Client: An arginine in a loop, right beside a phenylalanine, marks this site on a DUF961 family protein from Staphylococcus. The binder is an antibody Fv.

Target: MDLVVDFEKTFGEINFLGKEEKEVTKPTSDGGYTKTGEKFYKYTLASEVTGKDIVVKCDKEHEFKRFEPVKLVNGTVKPYVQNSGNFSMVNFSINAEDITSAGASSVDSVPNSKSQSK

Starting design: VH: QVHLVQSGSELKKPGASVKVSCKASGYNFTRSSLKWVRQAPGQGLEWMGWIDVIFGQPAYAQGFTGRFVFSLDTSVDTAFLEISSLKTEDTGIYYCATQLLRRRRRGPRPWELREVWGRGTLVTVSS VL: QSVLTQPPSASGTPGQSVNISCSGSSSLSGTNSFYWYQQLPGTAPKLLIYRDDFRSSGVPDRFSGSKSDTSASLAISGLRSEDEADYYCATDDAELNIYLFGGGTKLTVL

Predicted structure:
């Protein structure tokens, strides 16, 4: 079950740091994995509130400038258990339908204006 | 002023336990992560893991998943490191550290970051 | 363990510039960030550079960081005797939720 999270309250403003293309895999009956030829992307984003970087999986490719503010479209969090010997830990996987630029506009030199500029 | 105040030096025998404290002040403890770093005598820095204060969930580096436990008491803004079944190779200085982010008004650097470290707690494990 | 490799030592004379390298292994994610620390004897480490090339608050502009491919470099211009210290690179791999240090470089100012 994916959790619906208020990302703005949890992570605050998020800024683009980088992306990495990945290939979708599926498990095989012999315990291995096979490539499907489909792609997805891992986006590394800085989080204002936590001071930690987060990784968001998204099928859509975008080009963002370093530190460009972004927003998640329909972001979800999937908790999973990671086992290590006698220990189990809950980790979290973050997915989004899309990632969009959050503030390509600048408000400098235009007080009380609704206009957007960088 | 932001401070991380660590408990004093400890001298222990092998097999004992130790609990190091790291008291935070001067910032919102509940909105940050706190990391633990070990430094053996004459050696480099070794990241042990961190604890997310918002969720209270520890994450341990490889090699620190057994005898090492991170915990919090948010009522007194304090983080703890407990080491059980101490070994002589556990001898070293143990640091706590946290990052502080501030939004800058304007400029080429939209964020200002500091990292605050405790002074370290020396744990000596010897027969 | 040896994900980040630094030279064990470096040296320079007052007023010179020095670069300290940090070579990352191919196991690093493509989006990891590099950090640089200074440690004076008997003291806690001090963060100099975060996210490849940003200076931490209060760090003089003669310290600068850079990243190229899987490697990072710390440059110190106008060397001073107080710059004699141990220097560590580190990397933050958000995908694996880990933070790793290099082995450190002892800088001597002659």
């Amino acid at each position: 079950m994916d959790l619906v999270v208020d990302f703005e309250k949890t992570f605050g403003e998020i800024n683009f740091l980088g992306k990495e293309e990945k290939e979708v895999t599926k498990p095989t009956s012999d315990g291995g994995y096979t490539k499907t030829g489909e792609k997805f992307y891992k986006y590394t984003l800085a989080s204002e509130v936590t001071g930690k970087d987060i990784v968001v999986k998204c099928d859509k490719e975008h080009e963002f400038k370093r530190f460009e503010p972004v927003k998640l479209v329909n972001g979800t969090v999937k908790p999973y258990v990671q086992n290590s010997g006698n220990f189990s830990m809950v980790n979290f996987s973050i997915n989004a339908e899309d990632i969009t630029s959050a503030g390509a506009s600048s408000v400098d030199s235009v007080p009380n204006s609704k206009s957007q500029s960088k | 002023q932001v401070h991380l105040v660590q408990s004093g030096s400890e001298l222990k025998k092998p097999g004992a336990s130790v609990k190091v404290s790291c008291k935070a002040s001067g910032y919102n403890f509940t909105r940050s992560s706190l990391k633990w770093v070990r430094q053996a005598p004459g050696q480099g820095l070794e990241w042990m893991g961190w604890i997310d204060v918002i969720f209270g969930q520890p994450a341990y580096a490889q090699g620190f998943t057994g005898r090492f436990v991170f915990s919090l008491d948010t009522s007194v803004d304090t983080a703890f490191l407990e080491i059980s079944s101490l070994k002589t190779e556990d001898t070293g200085i143990y640091y706590c550290a946290t990052q502080l982010l501030r939004r800058r008004r304007r400029g080429p650097r939209p964020w200002e970051l500091r990292e605050v470290w405790g002074r370290g707690t020396l744990v000596t494990v010897s027969s | 363990q040896s994900v980040l490799t630094q030279p064990p030592s470096a040296s320079g004379t007052p007023g010179q510039s020095v670069n300290i390298s940090c070579s990352g292994s191919s196991s690093l994610s493509g989006t990891n960030s590099f950090y640089w620390y200074q440690q004076l004897p008997g003291t806690a480490p001090k963060l100099l550079i975060y996210r490849d090339d940003f200076r931490s608050s209060g760090v003089p502009d003669r310290f600068s960081g850079s990243k190229s491919d899987t490697s990072a470099s710390l440059a110190i211009s106008g060397l001073r005797s107080e710059d004699e210290a141990d220097y560590y690179c580190a990397t933050d791999d958000a995908e694996l939720n880990i933070y790793l240090f290099g082995g450190g470089t002892k800088l001597t100012v002659l």

Consultant: Structures and outcomes here are all predictions about the interface, unsupported by any experiment. H: and L: mark heavy- and light-chain residues, target residues have no prefix, and numbering is sequential along each chain. Your arginine is R66, which faces CDR-L2 along with F67. Nearby, a strand carries K52 and D53.

Client: What does L:R51E do?

Consultant: It is expected to reduce affinity sharply. The CDR-L2 arginine lies against L17, forms a salt bridge with D53 and makes a backbone hydrogen bond to R66. The variant has no reliable pose, plausibly because glutamate repels D53.

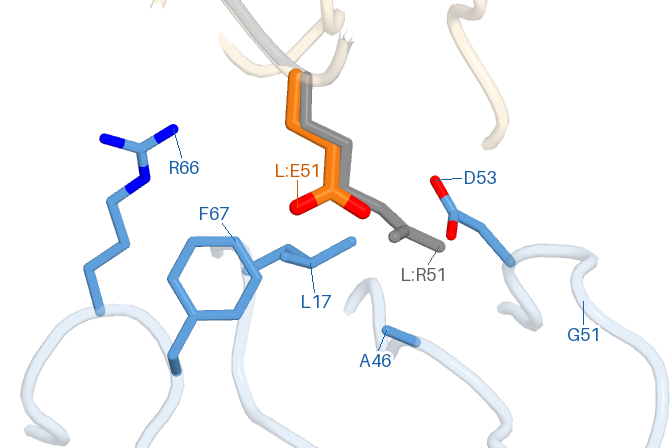
L:R51E overlaid on the earlier pose near L17, D53 and R66, with the old side chain gray, the new orange and target residues blue. Each close-up shows one of several predicted models, with close polar atoms joined by dashes; the description keeps to bonds found in a majority of the models.

Client: And H:R31L, in CDR-H1?

Consultant: This substitution is expected to reduce affinity. Arginine rests on V49, whereas leucine makes only a backbone-to-backbone hydrogen bond with T50. The longer side chain may cover this loop better.

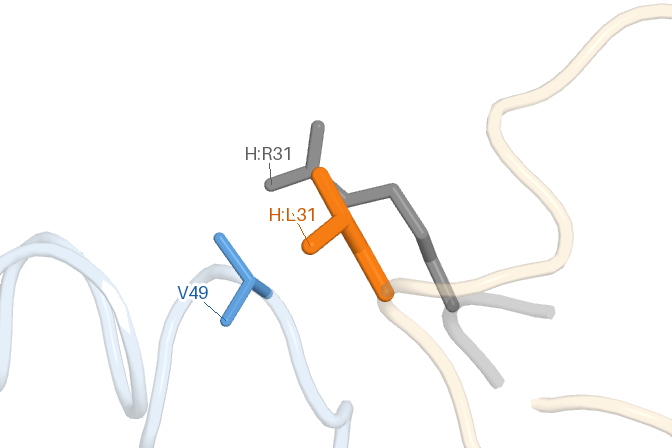
H:R31L beside V49.

Client: What about H:S33D with H:R103G?

Consultant: Predicted affinity is about the same. H:D33 adds a salt bridge to the existing K52 contact, while glycine removes the CDR-H3 bridge to E13. Gain and loss may cancel, though the pose also shifts.

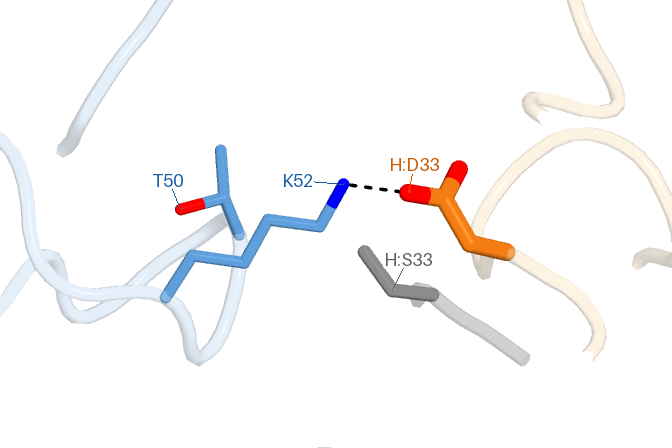
H:S33D near T50 and K52.

Client: And next door, H:S32D?

Consultant: Affinity is expected to hold steady. Serine only grazes T50, and aspartate only grazes V49 and T50, so the new charge finds no partner in the shifted pose.

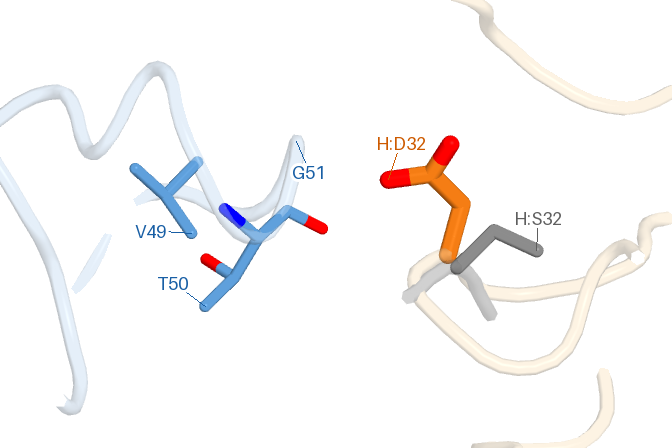
H:S32D near V49, T50 and G51.

Client: How does the charge reversal L:E95K fare?

Consultant: Reduced affinity is expected. This CDR-L3 glutamate pairs with K42 but sits near E20; lysine pairs with E20 but sits near K22. Either charge meets some repulsion, so the cost may come from losing K42 or from the shifted pose, which breaks the hydrogen bond between H:Q57 and the V90 backbone.

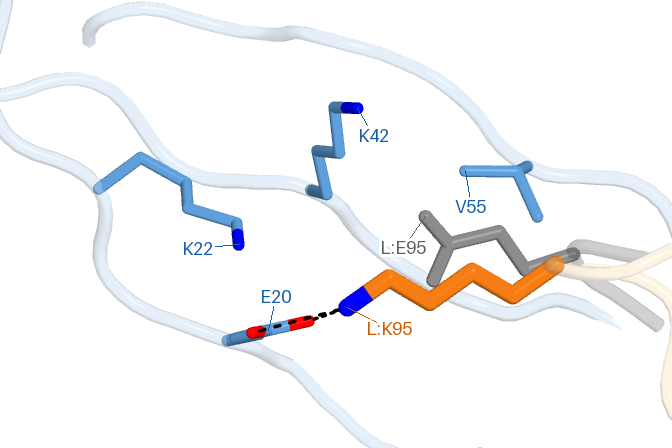
L:E95K among E20, K22 and K42.

Client: What happens with L:G30Y?

Consultant: It is expected to enhance affinity, and this variant becomes the parent sequence. In CDR-L1, glycine's backbone hydrogen bond to E20 gives way to tyrosine packing against that residue. L:S29 now hydrogen-bonds to E20 and L:S33 to D53, suggesting that the ring helps seat the whole loop.

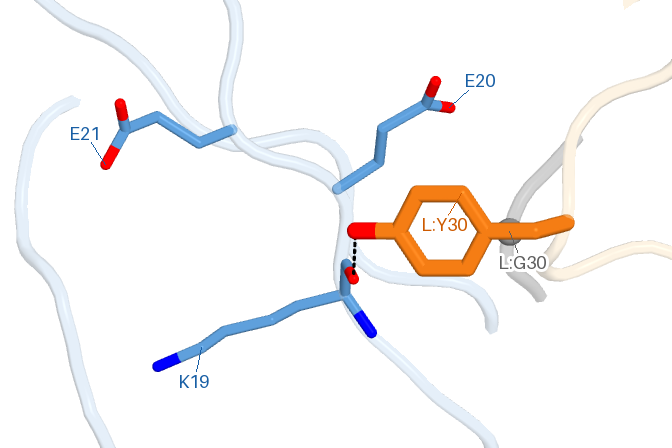
L:G30Y beside K19, E20 and E21.

Client: And L:L96G, in CDR-L3?

Consultant: A large reduction in affinity is expected. Leucine makes a backbone hydrogen bond to Q82, and the variant cannot be placed with confidence. Glycine retains those backbone atoms, so added loop flexibility is a possible cause.

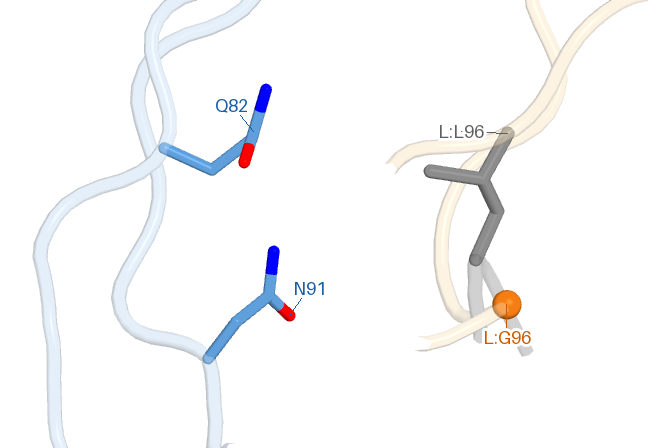
L:L96G near Q82 and N91.

Client: What about L:D52R?

Consultant: That is expected to reduce affinity. In the parent sequence, this CDR-L2 aspartate forms a salt bridge with R66. Arginine puts two positive charges together, which probably drives the accompanying pose shift and the loss of packing at E13, K19 and E48.

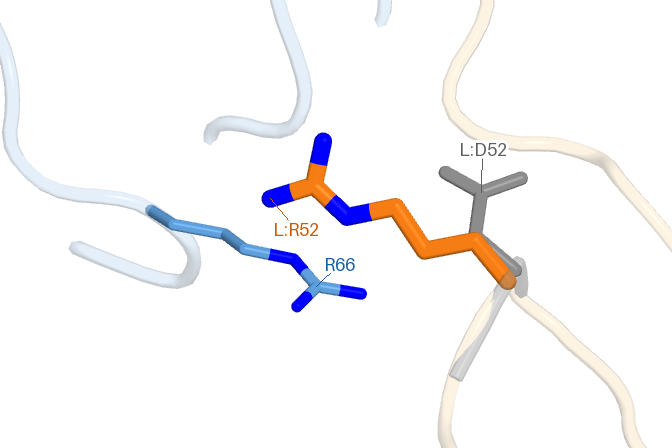
L:D52R beside R66.

Client: Does H:L101D change anything?

Consultant: Little change in affinity is predicted. The CDR-H3 leucine lies against E48 and G51, which aspartate merely brushes. New contacts from H:R103 to N15 and E48 may compensate.

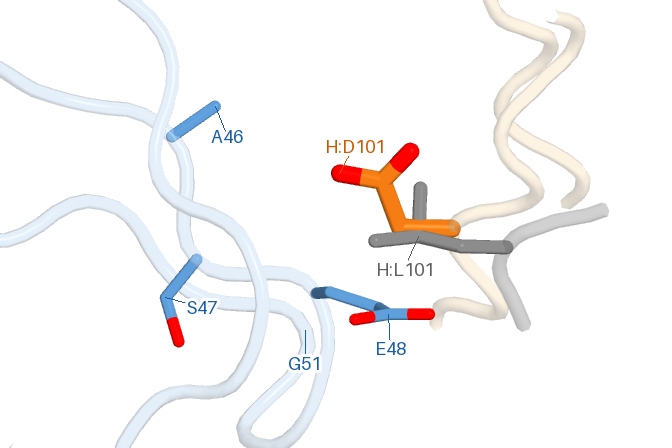
H:L101D near A46, S47, E48 and G51.

Client: And H:G107H together with L:A94R?

Consultant: The pair is expected to reduce affinity. Neither residue at H:107 holds a lasting target contact. L:A94 fits against D53 and I54, while arginine keeps only D53, and the L:N97 hydrogen bond to K52 disappears. Crowding in CDR-L3 is plausible, but neither substitution is isolated.

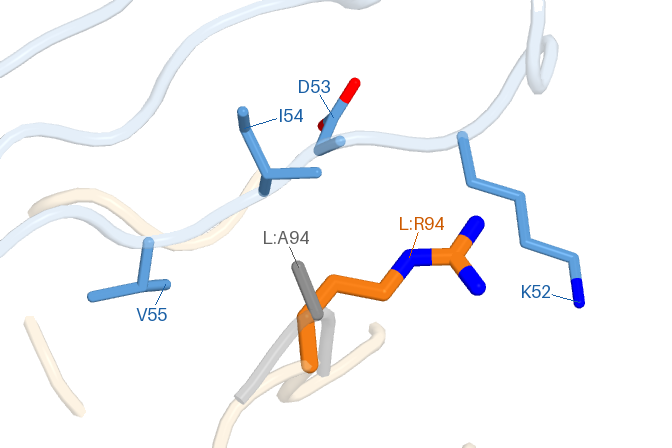
L:A94R beside K52, D53 and I54.

Client: What does H:W111K do?

Consultant: Enhanced affinity is expected, so it joins L:G30Y in the parent sequence. The CDR-H3 tryptophan rests on E13, N15 and E48. Lysine concentrates on E48, packing there and adding hydrogen bonds that involve each residue's backbone. A flexible, positive side chain may suit this acidic patch, and H:V53 also gains contact with T50.

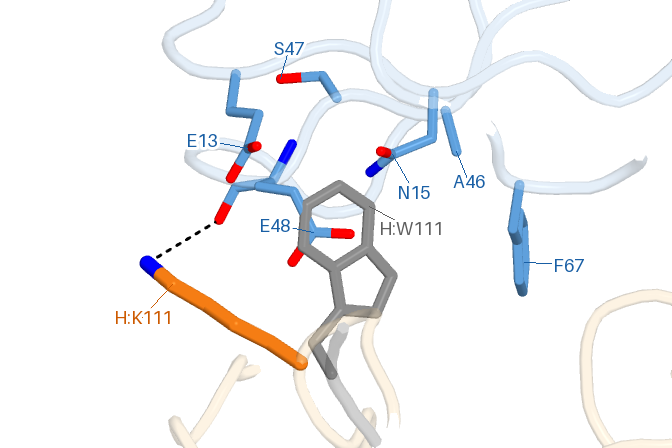
H:W111K near E13, N15 and E48.

Client: How about L:S33V with L:N97D?

Consultant: Together they are expected to reduce affinity greatly. In the parent sequence, L:S33 hydrogen-bonds to D53 and L:N97 to K52; the variant has no dependable pose. Valine lacks the hydroxyl, and aspartate adds negative charge near a strand already bearing D53. Either or both could be responsible.

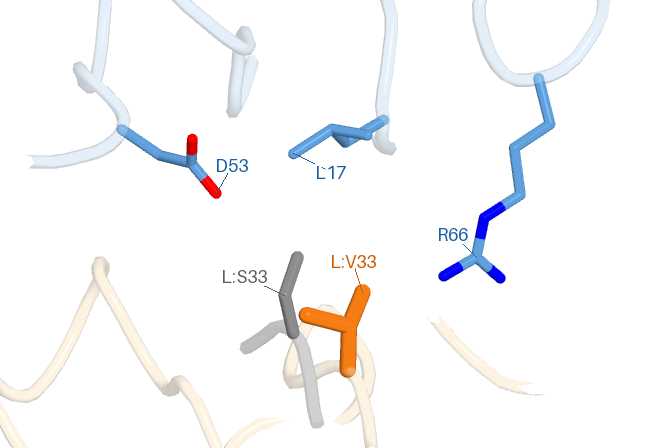
L:S33V near L17, D53 and R66.

Client: And H:Q99M, in CDR-H3?

Consultant: Expected affinity is essentially unchanged, and the parent sequence stays. Both side chains only skim G51. Elsewhere, H:K111 gains a salt bridge with E48 while L:R51 loses a hydrogen bond to the G51 backbone.

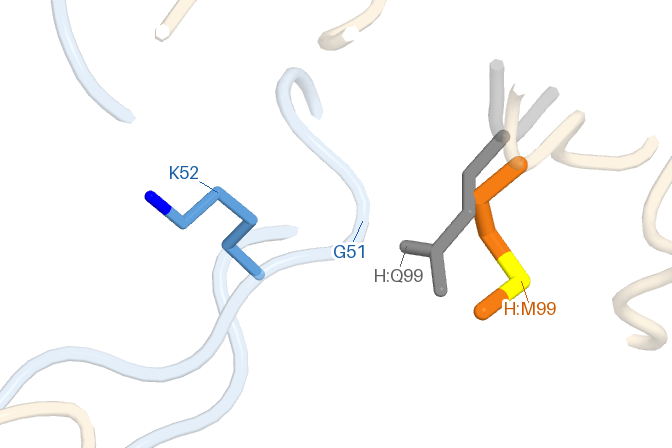
H:Q99M near G51 and K52.

Client: What about the reversion L:Y30G?

Consultant: It is expected to reduce affinity. Tyrosine here covers E20 and hydrogen-bonds to the K19 backbone, whereas glycine hardly reaches E20. L:T31 also loses its bond to T44, again suggesting that the ring steadies CDR-L1.

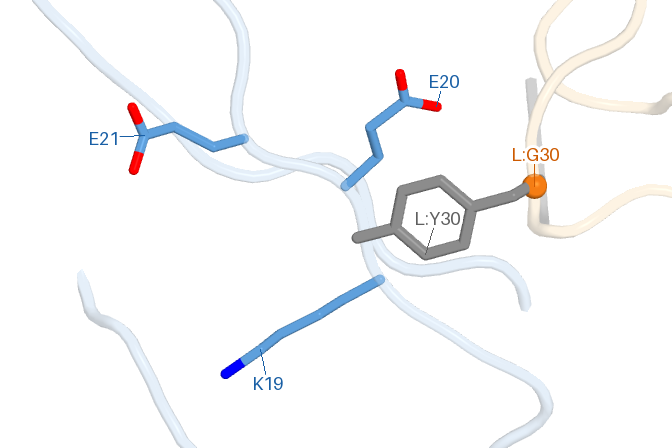
L:Y30G beside K19, E20 and E21.

Client: And L:T31M with L:A94M?

Consultant: The prediction is reduced affinity. L:T31 touches G18 and K19 and hydrogen-bonds to T44; methionine, lacking a hydroxyl, lies on E20 instead. L:M94 keeps D53 but trades I54 for V55. Both positions may prefer small residues, though their effects cannot be separated.

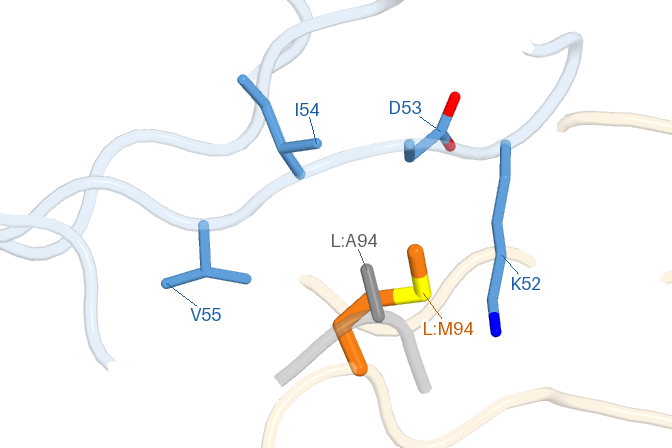
L:A94M beside D53, I54 and V55.

Client: What comes of H:L101S with H:L113T?

Consultant: Affinity is expected to stay level. Serine gives up leucine's packing against E48, V49 and G51, and threonine loses a faint touch on G51. The contacts do not clearly explain why this costs so little.

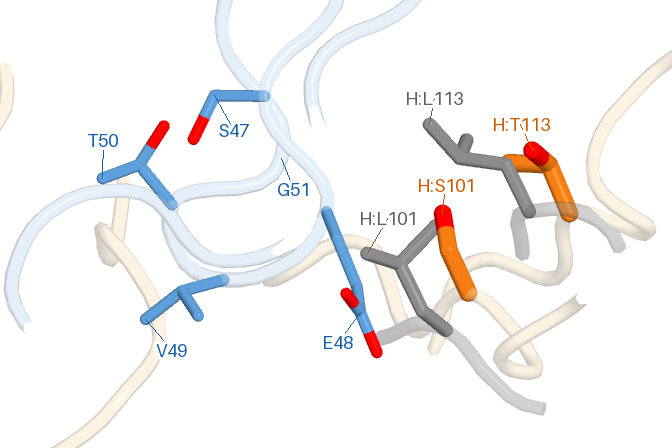
H:L101S and H:L113T near E48, V49 and G51.

Client: And H:Q99M with L:L96K?

Consultant: This combination is expected to enhance affinity and becomes the parent sequence. The pose shifts, and H:M99 presses against G51 and K52, where glutamine only skims G51. H:L100 also reaches G51, and L:D92 hydrogen-bonds to the D53 backbone. L:K96, like leucine, scarcely meets Q82 and N91. Since H:Q99M alone is neutral, the lysine appears to matter, alone or in partnership, though its contacts do not show how.

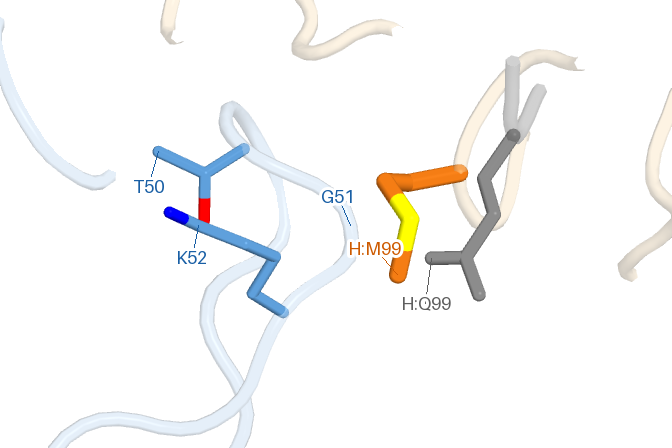
H:Q99M near T50, G51 and K52.

Client: Which design is best overall?

Consultant: The one carrying H:Q99M, H:W111K, L:G30Y and L:L96K. Together these are expected to enhance affinity greatly over the start, and the interface is predicted with confidence.

Final design: VH: QVHLVQSGSELKKPGASVKVSCKASGYNFTRSSLKWVRQAPGQGLEWMGWIDVIFGQPAYAQGFTGRFVFSLDTSVDTAFLEISSLKTEDTGIYYCATMLLRRRRRGPRPKELREVWGRGTLVTVSS VL: QSVLTQPPSASGTPGQSVNISCSGSSSLSYTNSFYWYQQLPGTAPKLLIYRDDFRSSGVPDRFSGSKSDTSASLAISGLRSEDEADYYCATDDAEKNIYLFGGGTKLTVL

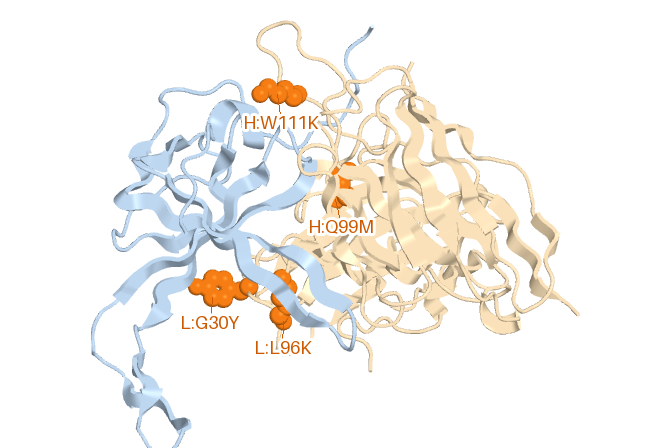
The final complex, with the target pale blue, the binder pale orange and side chains that differ from the start as orange spheres.

Client: So what does this target want from a binder?

Consultant: The predictions favor matched charges in CDR-L2: arginine at L:51 for D53, and aspartates at L:52 and L:53 for R66. They favor tyrosine at L:30 over K19 and E20, and glutamate at L:95 facing K42. Paired substitutions suggest, less firmly, keeping small hydrogen-bonding residues at L:31, L:33 and L:97, and alanine at L:94.

In the heavy chain, they favor arginine at H:31 against V49, and methionine at H:99 against G51 and K52 when L:96 is lysine. Lysine is preferred to tryptophan at H:111, although in the final pose it is H:R102 that pairs with E13 and E48. H:101 tolerates polar replacements. The things to avoid are charge reversals at L:51, L:52 and L:95, glycine at L:30 or L:96, and probably extra bulk at L:94.